Q: The target is the peptidase C1A papain C-terminal domain-containing protein from Blepharisma stoltei.

Target sequence: MRYYKAASFYTLSKPASIQAEVLQNGPIEVSFQVYQDFYAYKSGVYKHTTGKLVSRHSAKIIGWGAQGETNYWIVANSWGDTWGMNGYFWIAFGDYGINNTGVAGLPAV

Starting nanobody, numbered sequentially: QVQLQESGGGLVQAGSSLRLACAATGSTSYIELMGWYRQAPGKQRGMVAIIFSSGTTIYADSVKGRFTISRDNAKNTVYLQMNSLKPEDTATYYCHAVTSPNPSDLSDLRLYWGQGTQVTVSS

This is the structural model for those sequences.
Amino acid sequence: MRYYKAASFYTLSKPASIQAEVLQNGPIEVSFQVYQDFYAYKSGVYKHTTGKLVSRHSAKIIGWGAQGETNYWIVANSWGDTWGMNGYFWIAFGDYGINNTGVAGLPAV
Amino acid sequence: QVQLQESGGGLVQAGSSLRLACAATGSTSYIELMGWYRQAPGKQRGMVAIIFSSGTTIYADSVKGRFTISRDNAKNTVYLQMNSLKPEDTATYYCHAVTSPNPSDLSDLRLYWGQGTQVTVSS
């Protein structure tokens, strides 16, 4: 049996590049800045309005949509299906660091 | 492994209606959501409508009031009723599904896309 190390990791920051990665390779893990009011998120495109910065959090982009002029990611959270929208949340492109972002590894050639 | 098969596309006049269907087969995985994306030539693929297993729906602003997504859970089939079609709706429509190994287990999600069905709306 041979071991393979990842030959590369790549960072995706442009929305079109993230969209292409999701279409081609499935969910992409991303991180973003979490404020205290995110814990009480219920629906809609998340916007920070109260509370302090707590930490960064990882979640998975599985799709995207648009509302008016706002493009947003549809993101699967890991806090159960009673949090947010069936366990998912919406966050605008680039908000709270989310476009700076997910890593994919390719096997060494 | 889930397979998605779209049907119902075609060429229609502006103002007409079409109904798209997408059947999901080949897996015992739970389907967390199904939906439709579309892609016109030279454009990025964009979300049209999504329906969650709970029945909750979301729509792109450009189709609200004209399109309705629905789901037949017994057949693992999602439908998109498209009314008042406009030339701007011309695109390839792709079925989309997100699955998990267990209900509400979002730790191991899989994404699936259909091969697409063409909708052409002439003015």
């Amino acid at each position: 049996m041979r071991y393979y190390k990842a030959a590369s990791f790549y960072t995706l920051s442009k929305p079109a590049s993230i969209q292409a990665e999701v279409l081609q390779n499935g969910p992409i893990e991303v991180s973003f800045q979490v404020y205290q009011d995110f814990y009480a998120y219920k629906s809609g495109v998340y916007k920070h309005t109260t509370g302090k910065l707590v930490s960064r959090h990882s979640a998975k982009i599985i799709g995207w949509g648009a509302q008016g002029e706002t493009n947003y990611w549809i993101v699967a959270n890991s806090w159960g299906d009673t949090w947010g929208m069936n366990g998912y949340f919406w966050i605008a492109f680039g908000d709270y660091g989310i476009n700076n972002t997910g890593v994919a590894g390719l096997p060494a050639v | 492994q889930v397979q998605l098969q779209e049907s119902g596309g075609g060429l229609v006049q502006a103002g007409s209606s079409l109904r798209l269907a997408c059947a999901a087969t080949g897996s015992t995985s739970y389907i967390e959501l199904m939906g439709w994306y579309r892609q016109a030539p030279g454009k990025q693929r964009g979300m049209v409508a999504i329906i969650f297993s709970s029945g909750t729906t979301i729509y792109a602003d450009s189709v609200k009031g004209r399109f309705t997504i629905s789901r037949d859970n017994a057949k693992n089939t999602v439908y998109l009723q498209m009314n008042s079609l406009k030339p701007e709706d011309t695109a390839t429509y792709y079925c989309h599904a997100v699955t998990s190994p267990n209900p509400s287990d979002l730790s191991d999600l899989r994404l699936y896309w259909g091969q697409g069905t063409q909708v052409t709306v002439s003015s």

A: All structures and binding outcomes here are computed, not measured.

Q: The first trial makes I58→A in the binder's CDR2 and L106→I in CDR3. Does predicted binding match, exceed or fall short of the starting design's?

A: It exceeds it, so this variant becomes the incumbent. Leucine at 106 lies against target G87 and Y88. Isoleucine, which branches closer to the backbone, sits against target N77 and S78 instead, and its backbone hydrogen-bonds to target K60. Binder V98 also reaches target I62, while the smaller A58 still touches target W90. A better-seated CDR3 is a plausible reason, though either substitution could contribute.

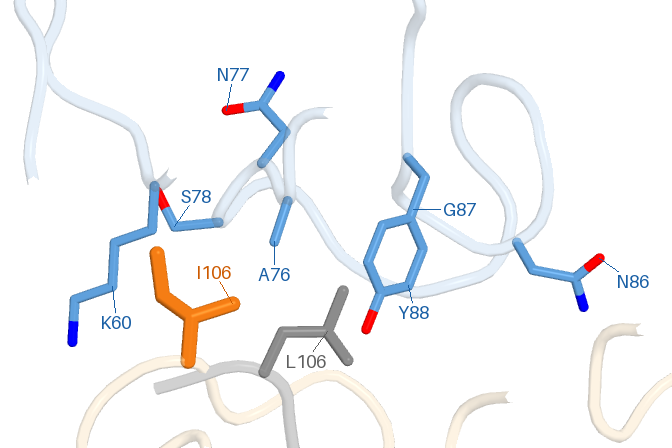
L106→I near target K60, N77, S78, G87 and Y88, with the old side chain gray, the new one orange and target residues blue. These views use one predicted model apiece and draw its polar contacts as dashes; a bond that most other predictions lack is treated as absent in the text.

Q: Would you expect F52→L in CDR2 with P103→T in CDR3 to loosen the hold on the target?

A: No, the predicted hold is about the same, and the incumbent stays. Leucine keeps contact with target N86 but trades Y88 for M85. Where proline only grazes target D81, threonine makes hydrogen bonds along the backbone of target W79, G80 and D81. Those bonds may offset the loss of the aromatic ring, or both changes may matter little.

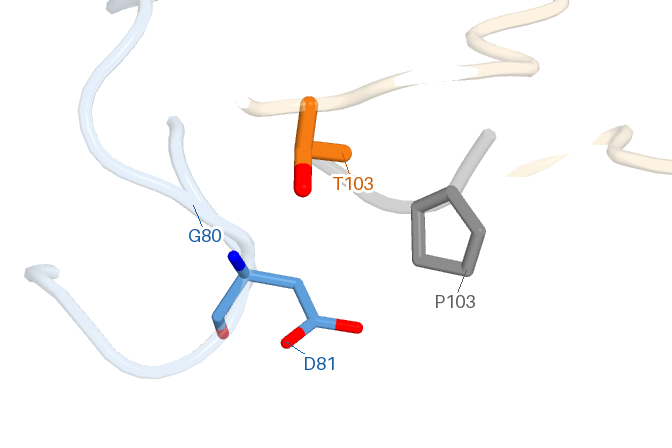
P103→T beside target G80 and D81, with the old binder overlaid on the new pose.

Q: Is F52→H with D108→E in CDR3 an upgrade?

A: No, a predicted downgrade. Histidine touches target N86 and Y88 just as phenylalanine does, and glutamate loses only aspartate's faint contact with target K60. The contacts explain little, though a more polar ring may suit this patch less well.

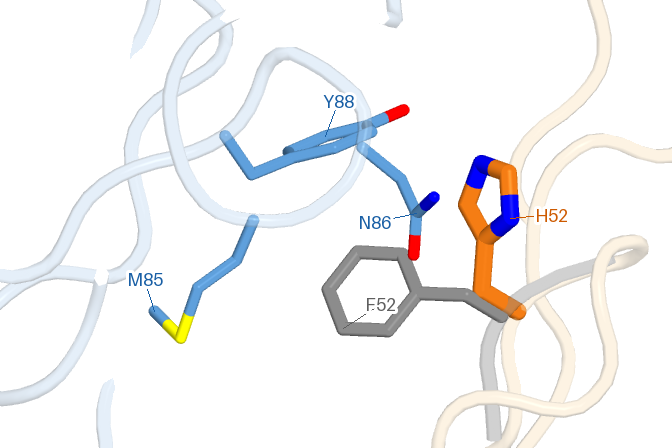
F52→H beside target M85, N86 and Y88.

Q: Say whether L33→V in CDR1 with P103→R raises predicted binding.

A: It doesn't; binding is flat, and neither is kept. Valine preserves leucine's contact with target Y88, and arginine turns a glancing contact with target D81 into a salt bridge. An exposed charge pair competes with water, which may be why it brings no evident gain.

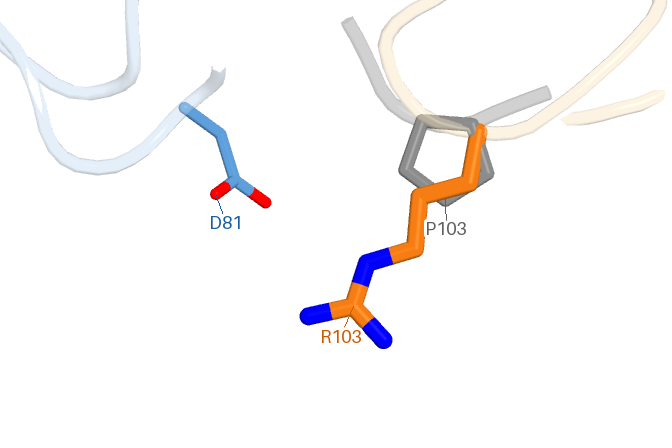
P103→R beside target D81.

Q: With A58→L and I106→L, is modelled binding stronger or weaker?

A: Weaker. Leucine at 58 touches target W90, as alanine does. Leucine at 106 returns to target G87 and Y88, giving up N77, S78 and the backbone bond to K60, and binder V98 leaves target I62. This reversal of the first trial's contacts suggests that isoleucine helps seat the loop, although position 58 changes both times.

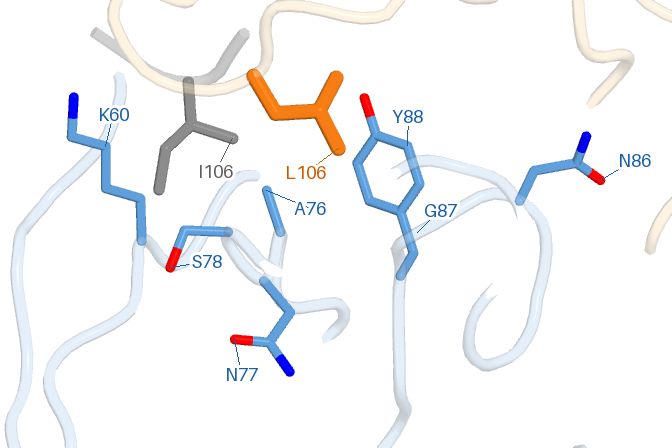
I106→L near target K60, N77, S78, G87 and Y88.

Q: How is predicted binding affected by E32→N in CDR1 with A58→K?

A: Positively, and the new incumbent carries both alongside I106. Lysine keeps alanine's contact with target W90 and adds M85, as suits a long hydrocarbon stem that can lie along nonpolar side chains. Asparagine removes a negative charge and only brushes target Y88, which glutamate rests against. The extra reach or the changed charge could be responsible.

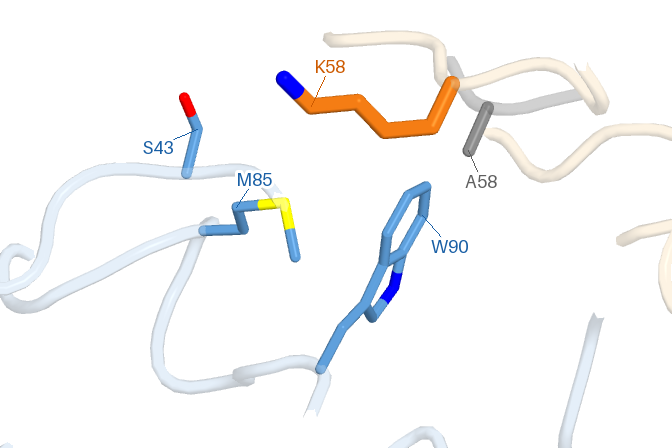
A58→K near target S43, M85 and W90.

Q: Does L33→P with L111→Y in CDR3 retain, exceed or fall short of the incumbent's predicted binding?

A: It falls far short. Proline keeps target Y88 and adds I62. Tyrosine keeps leucine's contacts with target G26, P27 and I62, adds V22 and hydrogen-bonds to the I62 backbone. Binder N32 gains bonds too, but framework residues Y37, R45 and M47 all lose their hydrogen bonds to target W64. The bulky ring or the rigid proline may shift the binder off that strand.

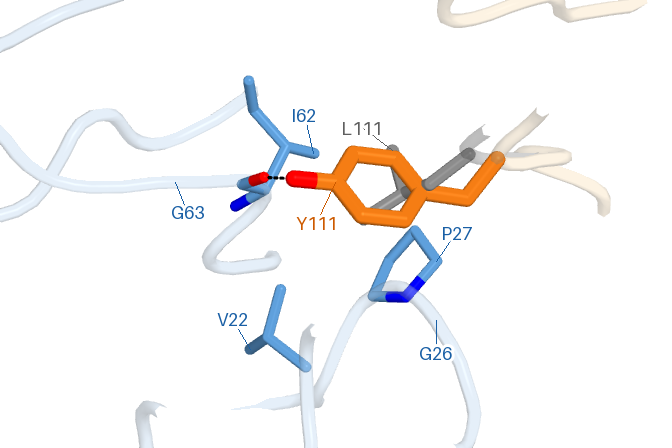
L111→Y among target V22, G26, P27, I62 and G63.

Q: Would you expect D105→S in CDR3 to loosen the hold?

A: No, the modelled hold is essentially unchanged, and D105 stays. Neither aspartate nor serine makes lasting contact with the target, so this charge appears dispensable.

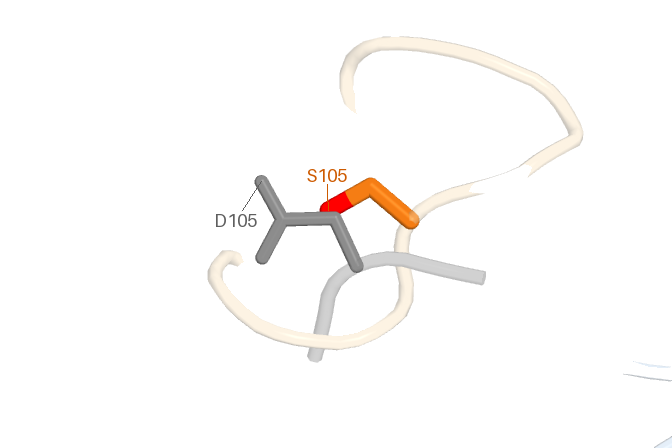
D105→S, with no target residue near enough to draw.

Q: Is P101→S with S104→N, both in CDR3, an upgrade?

A: No, more of a predicted sidegrade, and neither carries forward. Position 101 stays clear of the target with either residue. Serine at 104 skims target S78 and G80, whereas asparagine hydrogen-bonds to the backbone of target D81. That bond may simply replace one to water.

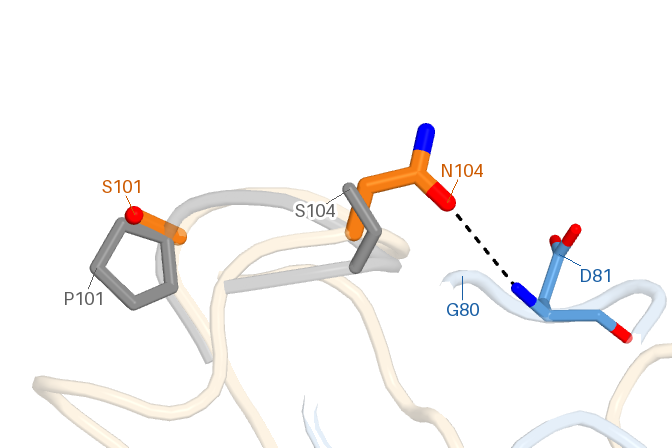
S104→N and P101→S, with target G80 and D81.

Q: Say whether S54→H in CDR2 with S104→Q raises predicted binding.

A: It doesn't; it lowers it. Serine at 54 hydrogen-bonds to target N86. Histidine bonds to target D81 instead and leans against both D81 and N86, while glutamine at 104 settles against target G80. The lost N86 bond may matter, or the larger side chains may fit this target loop awkwardly.

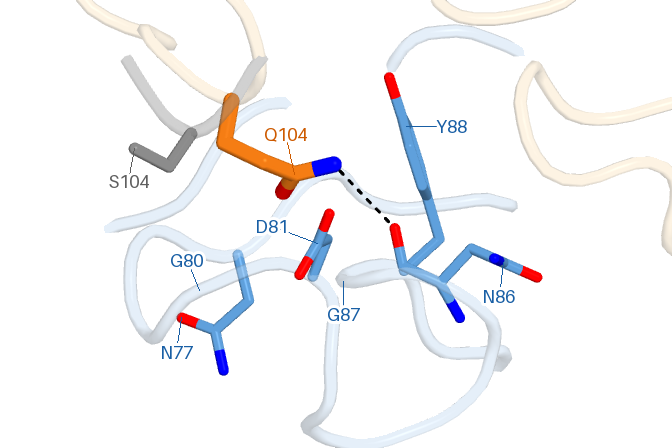
S104→Q near target N77, G80, D81 and N86.

Q: With K58→Q and L111→V, is modelled binding stronger or weaker?

A: Neither; about equal, so the incumbent stands. Glutamine keeps target M85 but loses W90, and valine covers target G26, P27 and I62 as leucine does. Binder H96 gains a bond to the target I62 backbone, while binder F52 leaves target M85. A smaller aliphatic residue seems adequate at 111, and a positive charge at 58 looks optional.

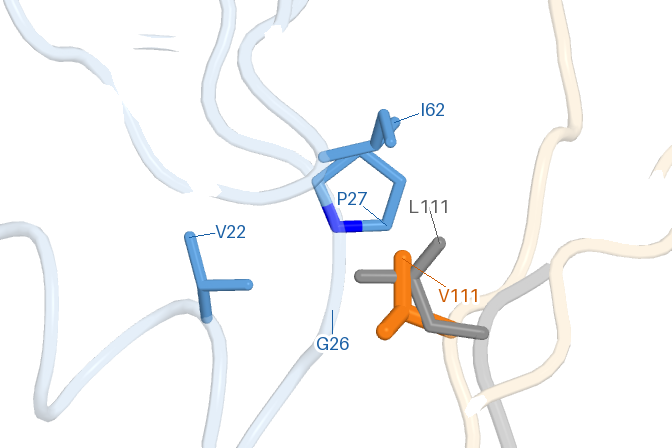
L111→V among target V22, G26, P27 and I62.

Q: How is predicted binding affected by F52→E with P103→G?

A: Negatively, by a large margin. The incumbent's phenylalanine spans target M85, N86 and Y88, but glutamate retains only N86, to which it hydrogen-bonds. Glycine loses proline's light touch on target D81, and binder M47 loses its backbone bond to target W64. A charge probably suits the methionine and tyrosine surfaces poorly, and glycine may also make CDR3 floppier.

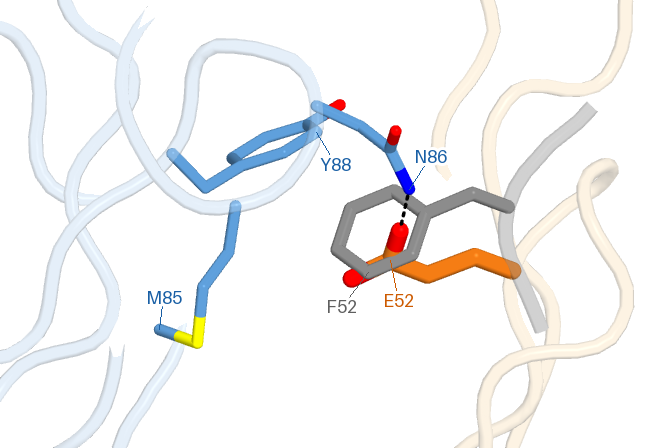
F52→E beside target M85, N86 and Y88.

Q: Does F52→M with S54→G match, exceed or fall short of the incumbent's predicted binding?

A: It falls short. Methionine reaches the same target M85, N86 and Y88 as phenylalanine, but glycine cannot make serine's side-chain bond to N86. Binder T56 bonds there instead, while binder L33 leaves target Y88 and binder M47 loses target W64 and I74. The cost could come from the missing hydroxyl or from replacing a rigid ring with a flexible chain.

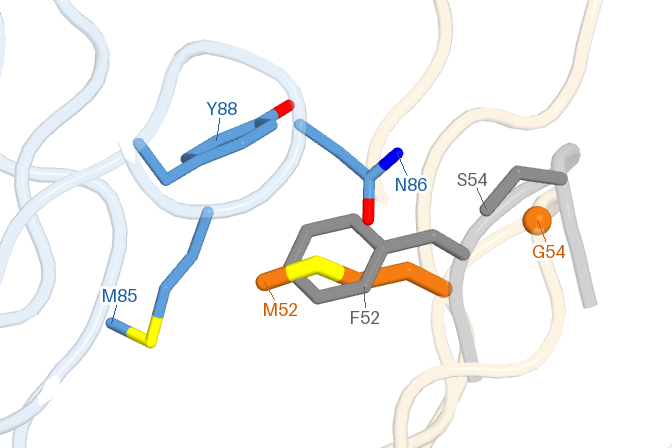
F52→M and S54→G beside target M85, N86 and Y88.

Q: Would you expect K58→R with S104→N to loosen the hold?

A: No, the predicted hold stays about level, and neither is adopted. Arginine lies along target M85 and W90 like lysine, so either long stem seems to serve. Asparagine goes beyond serine's light contacts, meeting target G80 and D81 and bonding to the D81 backbone, again with no evident benefit.

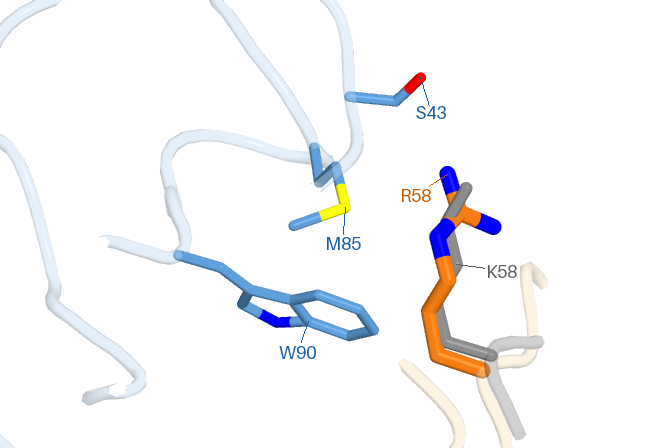
K58→R near target S43, M85 and W90.

Q: Is R110→K in CDR3 an upgrade?

A: Yes, a predicted upgrade, and K110 joins the incumbent. Arginine makes no sustained target contact, and lysine, with the same charge, only grazes target P27. Elsewhere, binder N32 gains a hydrogen bond to target Y88, binder P103 settles against target G80 with a backbone bond, and binder L111 leaves target I62. This substitution comes alone, so it earns the credit, but its effect is probably indirect, through the way the loops sit.

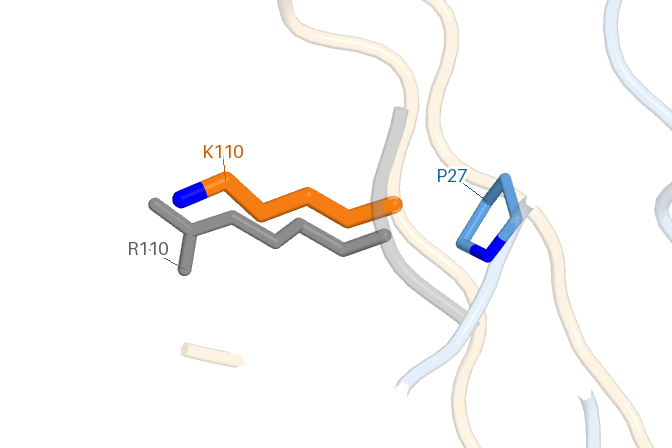
R110→K beside target P27.

Q: Say whether F52→I with I106→M raises predicted binding.

A: It doesn't; it lowers it sharply. Isoleucine at 52 keeps target N86 and Y88 but loses M85. The incumbent's I106 nestles among target A59, K60, N77 and S78, with its backbone bond to K60. Methionine abandons all of these for target G87 and Y88, where leucine also sits. Binder M47 loses its bond to target W64 too. Both loops may be less well seated.

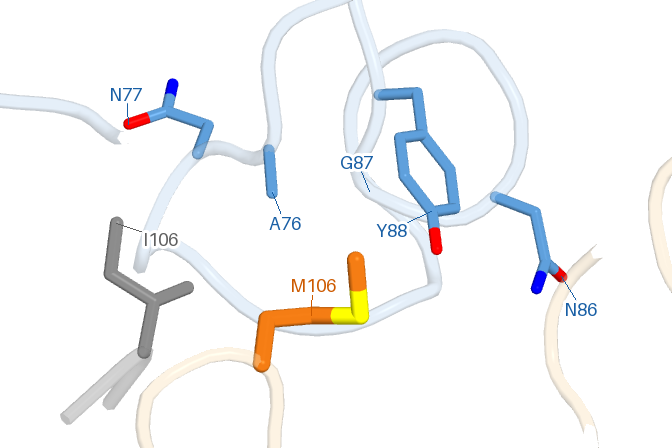
I106→M near target A76, N77, G87 and Y88, with the old binder overlaid on the new pose.

Q: With S104→P alone, is modelled binding stronger or weaker?

A: Weaker. Serine only brushes target S78, W79 and G80, and proline loses even that. Binder P103 also comes away from target G80, and binder S107 loses its backbone bond to target K60. Since asparagine appears tolerated here, proline's restricted backbone probably bends the loop away from its neighbours' contacts.

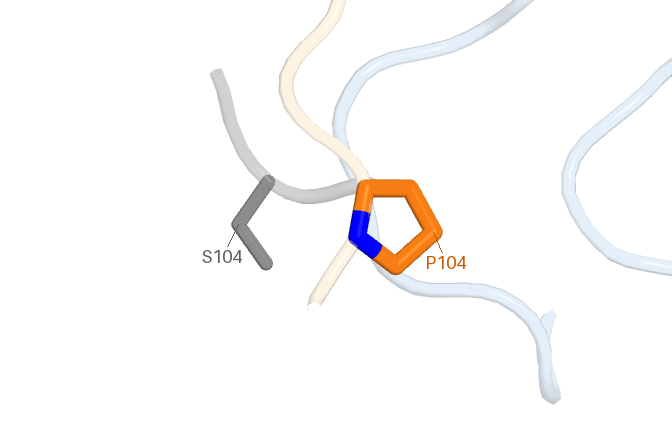
S104→P, with the old binder overlaid on the new pose and no target residue near enough to draw.

Q: How is predicted binding affected by F52→N with S107→N in CDR3?

A: Very negatively. Asparagine at 52 loses target Y88 and only skims M85 and N86, while asparagine at 107 replaces serine's backbone bond to target K60 with a faint contact. Binder N32 and L33 lose interactions with target Y88, and binder M47 loses its bond to target W64. A small polar residue probably covers the phenylalanine's patch poorly, but the lost K60 bond could matter as well.

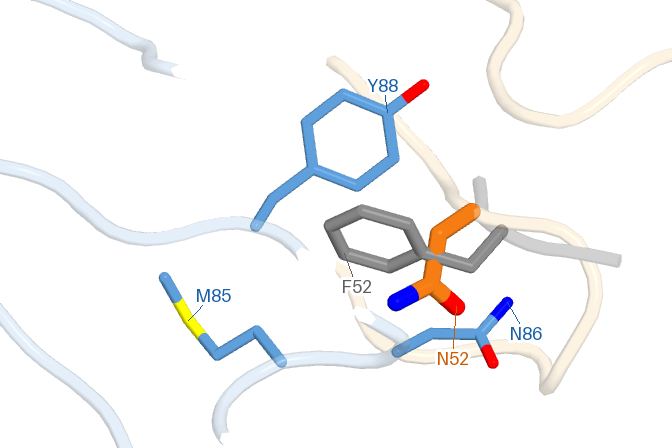
F52→N beside target M85, N86 and Y88.

Q: Does I106→F with L111→Y retain, exceed or fall short of the incumbent's predicted binding?

A: It falls far short. Phenylalanine leaves isoleucine's site and its bond to target K60 for target A76, G87 and Y88. Tyrosine keeps target G26 and P27 and adds V22 and I62, with a bond to the I62 backbone. Binder P103 loses target G80 and D81. Two large rings may displace CDR3, though their separate costs are unknown.

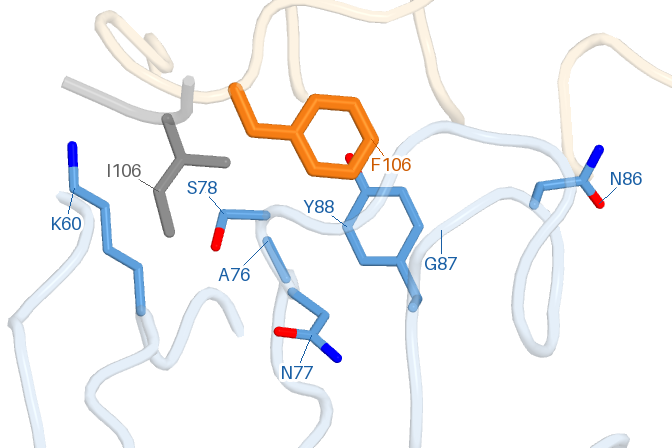
I106→F near target K60, A76, N77, S78, G87 and Y88.

Q: Which design is best overall?

A: The incumbent formed by R110→K, which differs from the start by E32→N, I58→K, L106→I and R110→K. It is predicted to bind far better than the start, with a confidently modelled interface.

Its sequence is: QVQLQESGGGLVQAGSSLRLACAATGSTSYINLMGWYRQAPGKQRGMVAIIFSSGTTKYADSVKGRFTISRDNAKNTVYLQMNSLKPEDTATYYCHAVTSPNPSDISDLKLYWGQGTQVTVSS

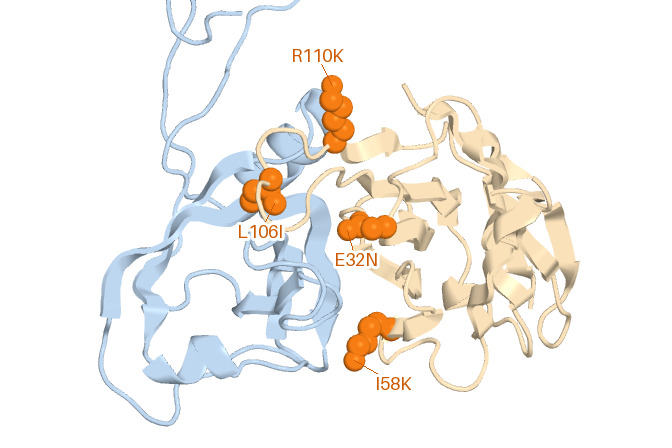
The final complex, with the target pale blue, the binder pale orange and side chains that differ from the start as orange spheres.

Q: What does this target want from a binder?

A: The predictions favor a CDR3 seated against target K60 and the loop from N77 to D81. That means isoleucine at binder 106, backbone bonds from I106 and S107 to target K60, and binder P103 against target G80. Lysine is preferred to arginine at 110, and a modest aliphatic side chain at 111 suits target G26 and P27.

Around target M85, N86, Y88 and W90, they favor phenylalanine at binder 52, a small hydrogen-bonding serine at 54 and a long side chain at 58, with binder N32 and L33 against target Y88. Leucine at 52 is the only replacement there in a variant that holds level.

The framework also carries the interface, though it is never substituted here. Binder Y37, R45 and M47 hydrogen-bond to target W64, binder R45 and W113 cover target L23, and binder D61 meets target Q67 and G68.

The predictions disfavor proline at binder 104. Less certainly, because those substitutions come in pairs, they disfavor polar or charged residues at 52, histidine or glycine at 54, leucine, methionine or phenylalanine at 106, and tyrosine at 111. Extra side-chain bonds to target D81 bring no evident gain, and new contacts tend not to pay when the backbone bonds to target K60 or W64 are lost.